The starting design was a 91-residue minibinder that lay with its first and fourth helices against a DUF177 domain-containing protein from a Chlamydiia bacterium. All structures and outcomes described here are computed predictions, with no experimental check.

Target sequence: MLDIIYTDRLKSGKTQEIDQELPPSFMEVEEAELKFESPIAVKGRAYLSGDHLVVDLEVHTKVKIPCAICNKMTAVPISSGKTTYTVPPEEIKSAAYKPDSLVREALLLEVPMLAECQGKCPEREILKPLLEKEEHDTCFPFSELKLEEES

Starting binder sequence: NNQIERMFQRAKRRGLRIADRAIKVARRDPEATPELIRRYEEIRDMIDRARTVDELLRAMRELREAARDDSKLAGKALNVILYLEGVRAMQ

Helix 1 presented a row of basic side chains. Binder R6, R13, R17, K24 and R28 formed salt bridges with target glutamates, R10 and R14 hydrogen bonded to the target backbone between V111 and M113, and R21 rested on target Y85 and L109. From helix 4, K72 and K76 paired with target E110, while Y83 lay among target M113, L114, F142 and L145. Each mutant was built on the best design so far and compared with it.

The first mutant, R14F/Y83K, was predicted to be damaging. F14 lay against target V111, P112 and M113, but its ring could not replace the arginine's hydrogen bonds to their backbone. K83 still reached target M113 and L114, but contacts with F142 and L145 disappeared, both here and at nearby binder positions. Either mutation could have been responsible.

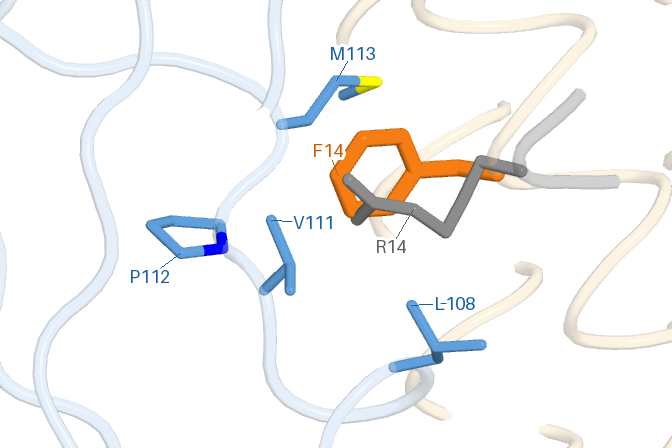
R14F beside target V111, P112 and M113, with the old side chain in gray, the new one in orange and target residues in blue. In every panel, a dashed line is a polar contact in that particular model; the text follows the consensus of the predictions, so the two can differ.

R28Y was predicted to be tolerated. Tyrosine gave up the salt bridge to target E91, but kept the hydrogen bond to Y97, stayed against P88 and E91, and added contact with V87. These may have offset the lost charge pair. With no gain, the mutation was not kept.

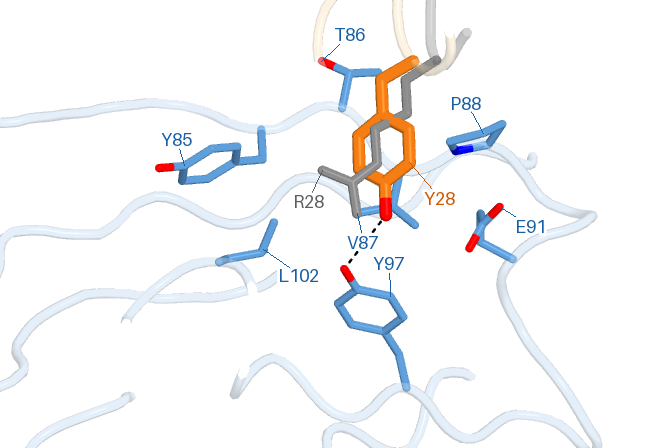
R28Y with target V87, P88, E91 and Y97.

With R21E, predicted affinity decreased sharply. The arginine had rested on target Y85 and L109. Glutamate retained only L109 and placed a negative charge near target E105, so repulsion probably compounded the loss of contact.

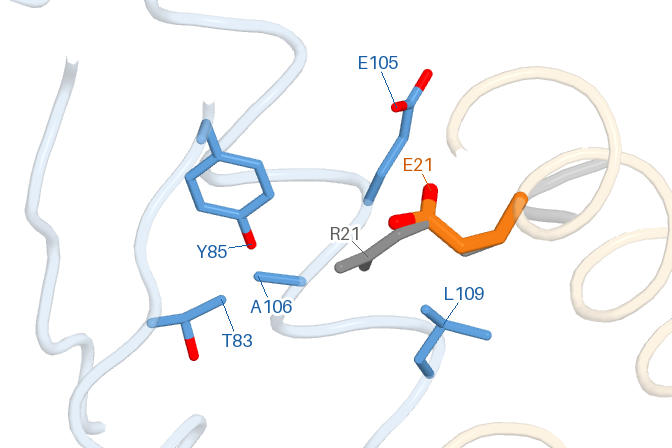
R21E with target Y85, E105 and L109.

R10Y/R14I gave a predicted loss. Y10 still hydrogen bonded to the backbone of target P112, but no longer to that of M113. I14 touched M113 and had no polar group to offer. Leaving the target's backbone with fewer partners plausibly hurt, though the two mutations cannot be separated.

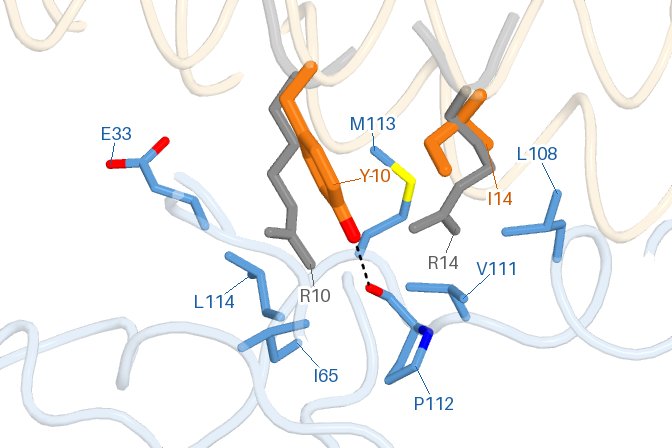
R10Y/R14I with target V111, P112 and M113.

For M7F/K72E, predicted binding was weaker. F7 failed to keep the methionine's contact with target F142, and binder M90 also came away from that residue. E72 replaced a salt bridge to target E110 with two like charges close together, a likely but unisolated contributor.

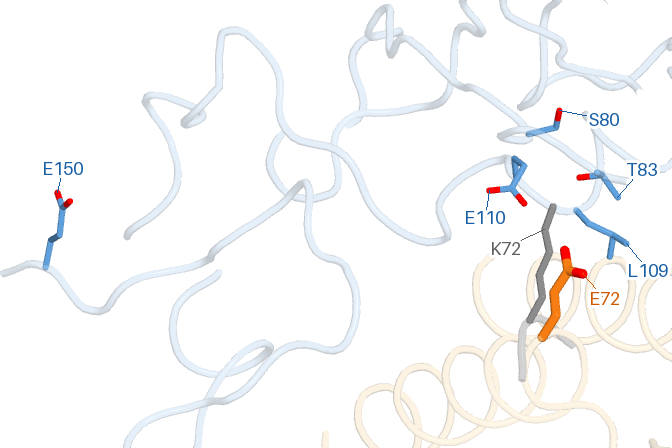
K72E with target L109 and E110.

R17Y was predicted to be severely damaging. Tyrosine stayed against target L108, but the salt bridge with target E31 became a neutral hydrogen bond, and binder R28 lost touch with target P88 and Y97. This suggests that the charge at position 17 mattered.

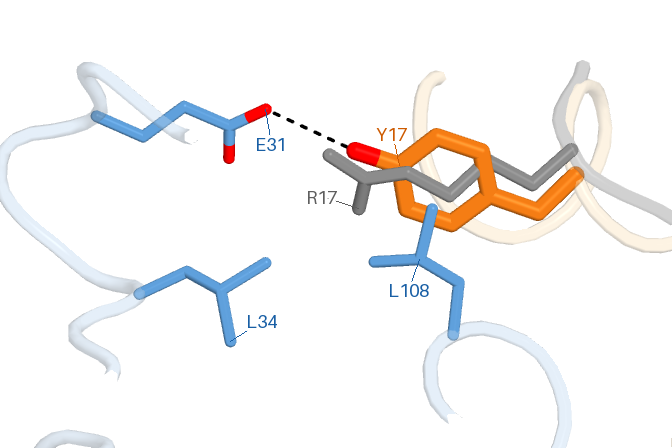
R17Y with target E31, L34 and L108.

R6F/K72R produced a large predicted loss. F6 lay against target E33, where the arginine had formed a salt bridge. R72, though still positive, left target E110 and hydrogen bonded to T83 and the backbone of S80. Both positions thus lost an ion pair, and their shares of the cost are unknown.

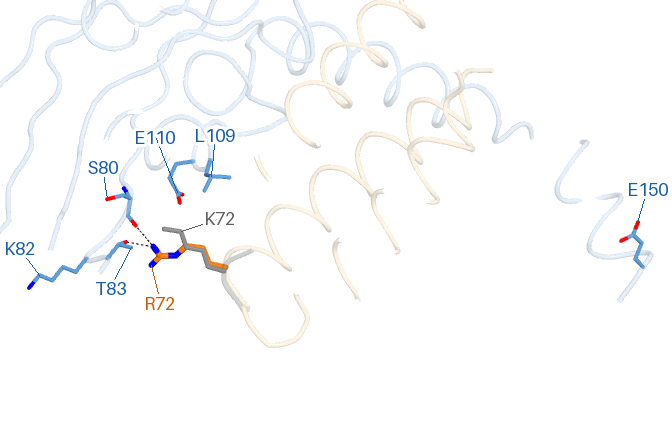
K72R with target S80, T83 and E110.

Predicted binding was much weaker for N79G. The asparagine, in helix 4, had touched target E148. Glycine only grazed target M113, and binder Y83 lost target L145. These small changes hardly explain so large an effect, although glycine can also destabilize a helix.

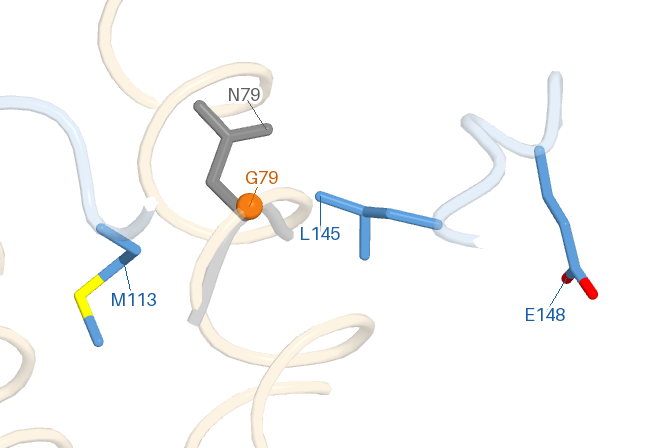
N79G with target M113, L145 and E148.

R13K/M90L left predicted affinity essentially unchanged. Lysine preserved the salt bridge with target E31, as might be expected when the charge is conserved. L90 lost the methionine's contact with target F142, and binder R28 its hydrogen bond to target Y97, without evident net cost. Neither mutation was carried forward.

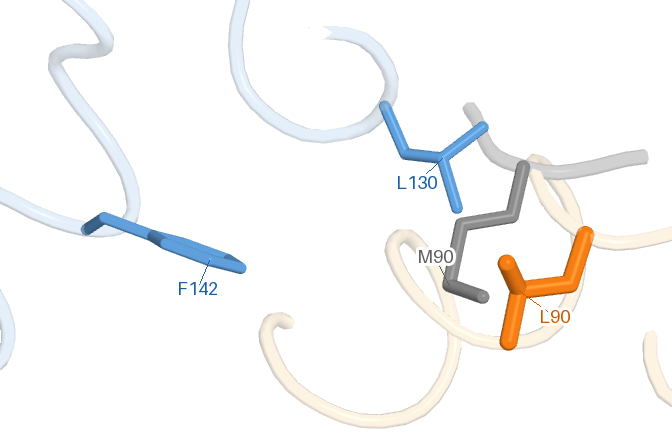
M90L with target L130 and F142.

L82D/V87F was predicted to be tolerated. Neither new side chain held a steady contact with the target, and binder M7, Y83 and M90 also lost contacts with target F142 or L145. That hydrophobic patch therefore seemed to contribute little. The starting design remained the best design so far.

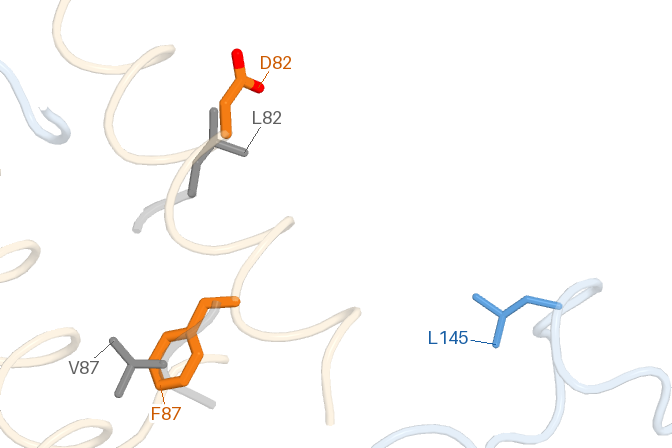
L82D/V87F with target L145.

K76M decreased predicted affinity. Methionine, similar in length to lysine, still lay on target L109 but could not form the salt bridge with E110. The missing charge is the likeliest explanation, although binder R21, R28 and L82 lost contacts too.

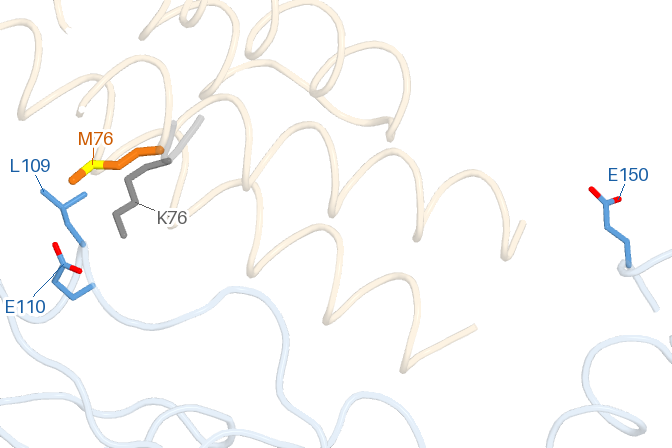
K76M with target L109 and E110.

For N79F, the predicted loss was large. The complex could not be modelled reliably, so nothing can be said about what replaced the asparagine's contact with target E148. Both the smallest residue and a bulky one had now fared badly here, which may mean that the position needs a modest, polar side chain.

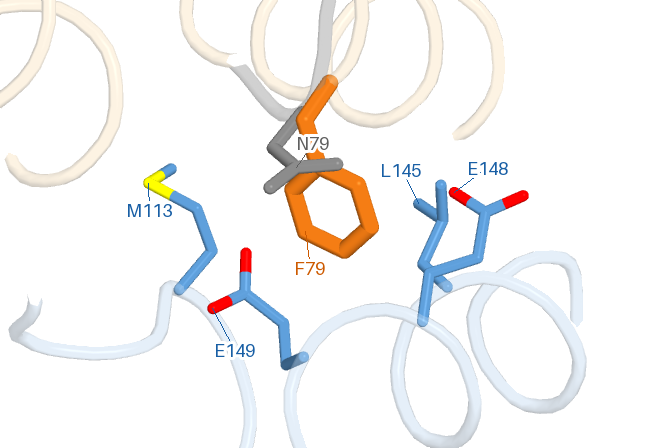
N79F with target M113, L145 and E148.

R14Q/E31R was predicted to be strongly advantageous. Q14 stayed against target M113, but hydrogen bonded to the backbone of L108 and L109 instead of V111 and P112. Binder I18 gained contact with target L109, while Y83 lost target L145. Unlike the phenylalanine and isoleucine tried earlier, glutamine can donate hydrogen bonds, and its shorter reach than arginine may have suited this site.

Binder position 31, a loop residue distinct from target E31, made no steady contact before or after. Its reversed charge could still have favored this acidic surface from a distance, so neither mutation alone can take the credit. Both were carried forward in the new best design so far.

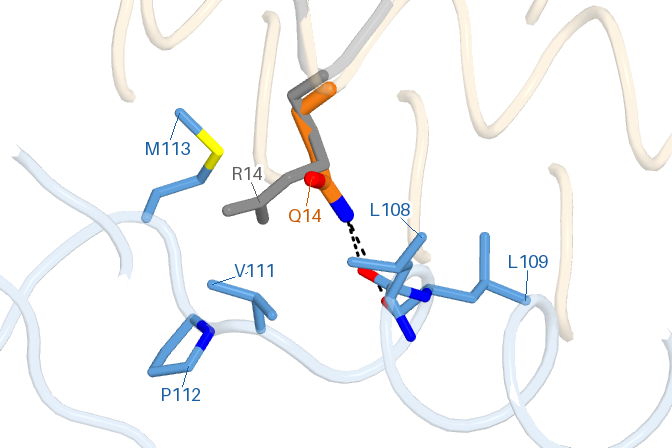
R14Q with target L108, L109, V111, P112 and M113.

On this new background, L73F was predicted to be damaging. The leucine now only brushed target L109, and phenylalanine made no steady contact at all. In helix 1, R21 and R28 gained contacts while K24 lost one. These shifts do not clearly account for the result.

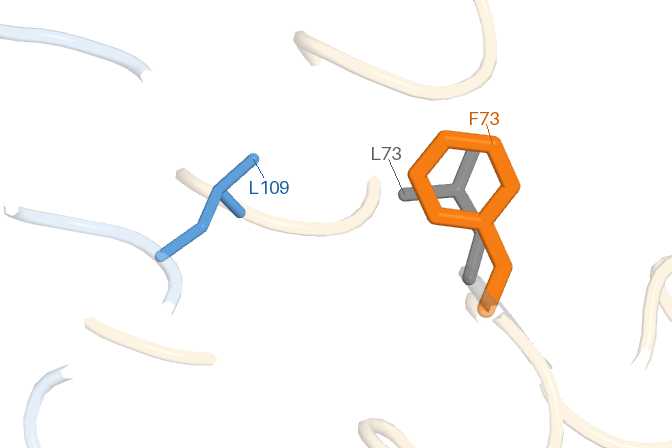
L73F with target L109.

Predicted affinity decreased with R10K/K24P. In the best design so far, R10 hydrogen bonded to the backbone of target E33 and lay against I65 and M113. K10 engaged only M113, including its backbone. P24 lost the salt bridge with target E105, and proline may also have distorted helix 1. Either mutation could explain the decline.

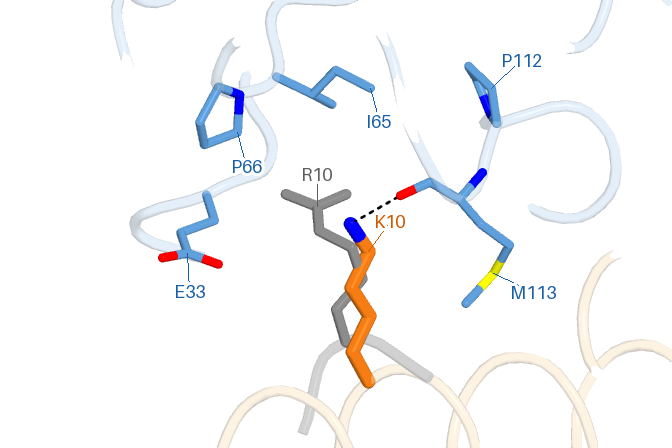
R10K with target E33, I65 and M113.

R17W made predicted binding far weaker. Tryptophan spread across target L34, L108 and V111, but lost the salt bridge with target E31. Binder Q14 also traded its hydrogen bonds to the backbone of target L108 and L109 for one to V111. As with tyrosine, an aromatic ring apparently could not substitute for the arginine.

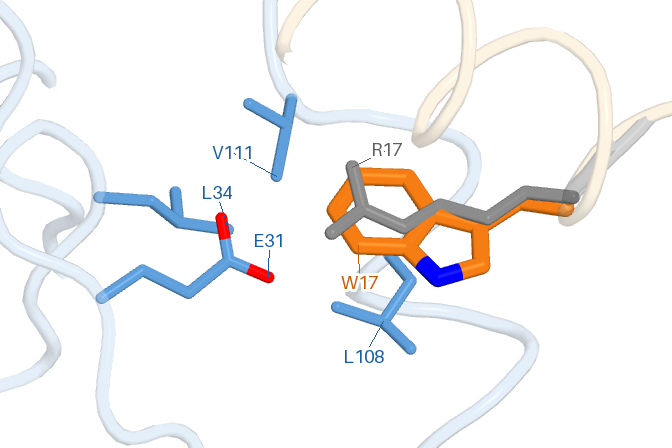
R17W with target E31, L34, L108 and V111.

K72Y brought a predicted gain. In the best design so far, K72 no longer paired with target E110 and only skimmed S80 and T83. Tyrosine lay against E110 and hydrogen bonded to it. Binder R21 gained contact with target L109, and K76 exchanged its packing against L109 for a hydrogen bond to that residue's backbone, while Q14 lost its own bond there. Renewed engagement of E110 probably helped, consistent with the poorer mutants in which E72 or R72 failed to pair with it. The mutation was kept.

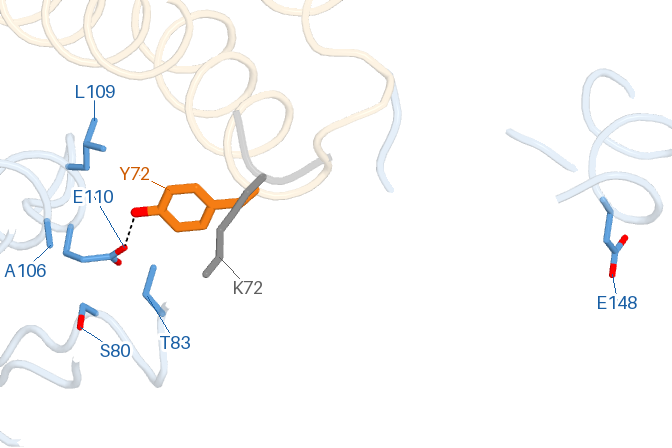
K72Y with target S80, T83, L109 and E110.

The best design overall was therefore R14Q/E31R/K72Y. Its interface was modelled with confidence, and its predicted binding was much stronger than that of the starting design.

Final binder sequence: NNQIERMFQRAKRQGLRIADRAIKVARRDPRATPELIRRYEEIRDMIDRARTVDELLRAMRELREAARDDSYLAGKALNVILYLEGVRAMQ

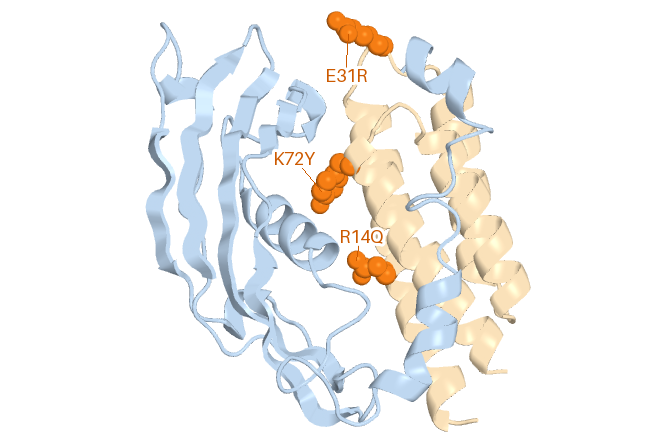
The whole final complex, with the target in pale blue, the binder in pale orange and the side chains that differ from the start as orange spheres.

For this target, the predictions favor a basic helix 1 facing target E31, E33, E91 and E105. The clearest cases were binder R17, paired with target E31, and R21, lying on target Y85 and L109. R6 and K24 also formed salt bridges, although they were changed only in double mutants. Position 13 accepted lysine, and position 28 accepted tyrosine. Along the target backbone from L108 to M113, the predictions favor hydrogen bond donors: arginine at binder position 10 and glutamine at 14, the latter tested only together with arginine at 31.

On helix 4, they favor tyrosine at 72 and lysine at 76, both engaging target E110, with leucine retained at 73 and asparagine at 79. Binder Y83 remained against target M113 and L114, whereas contacts with F142 and L145 appeared dispensable. The predictions argue against aromatic rings at binder position 17, glycine or phenylalanine at 79, removal of the charge at 76, and acidic side chains near target E105 or E110. They also suggest avoiding proline within helix 1, and hydrophobic replacements for side chains that hydrogen bond to the target's backbone.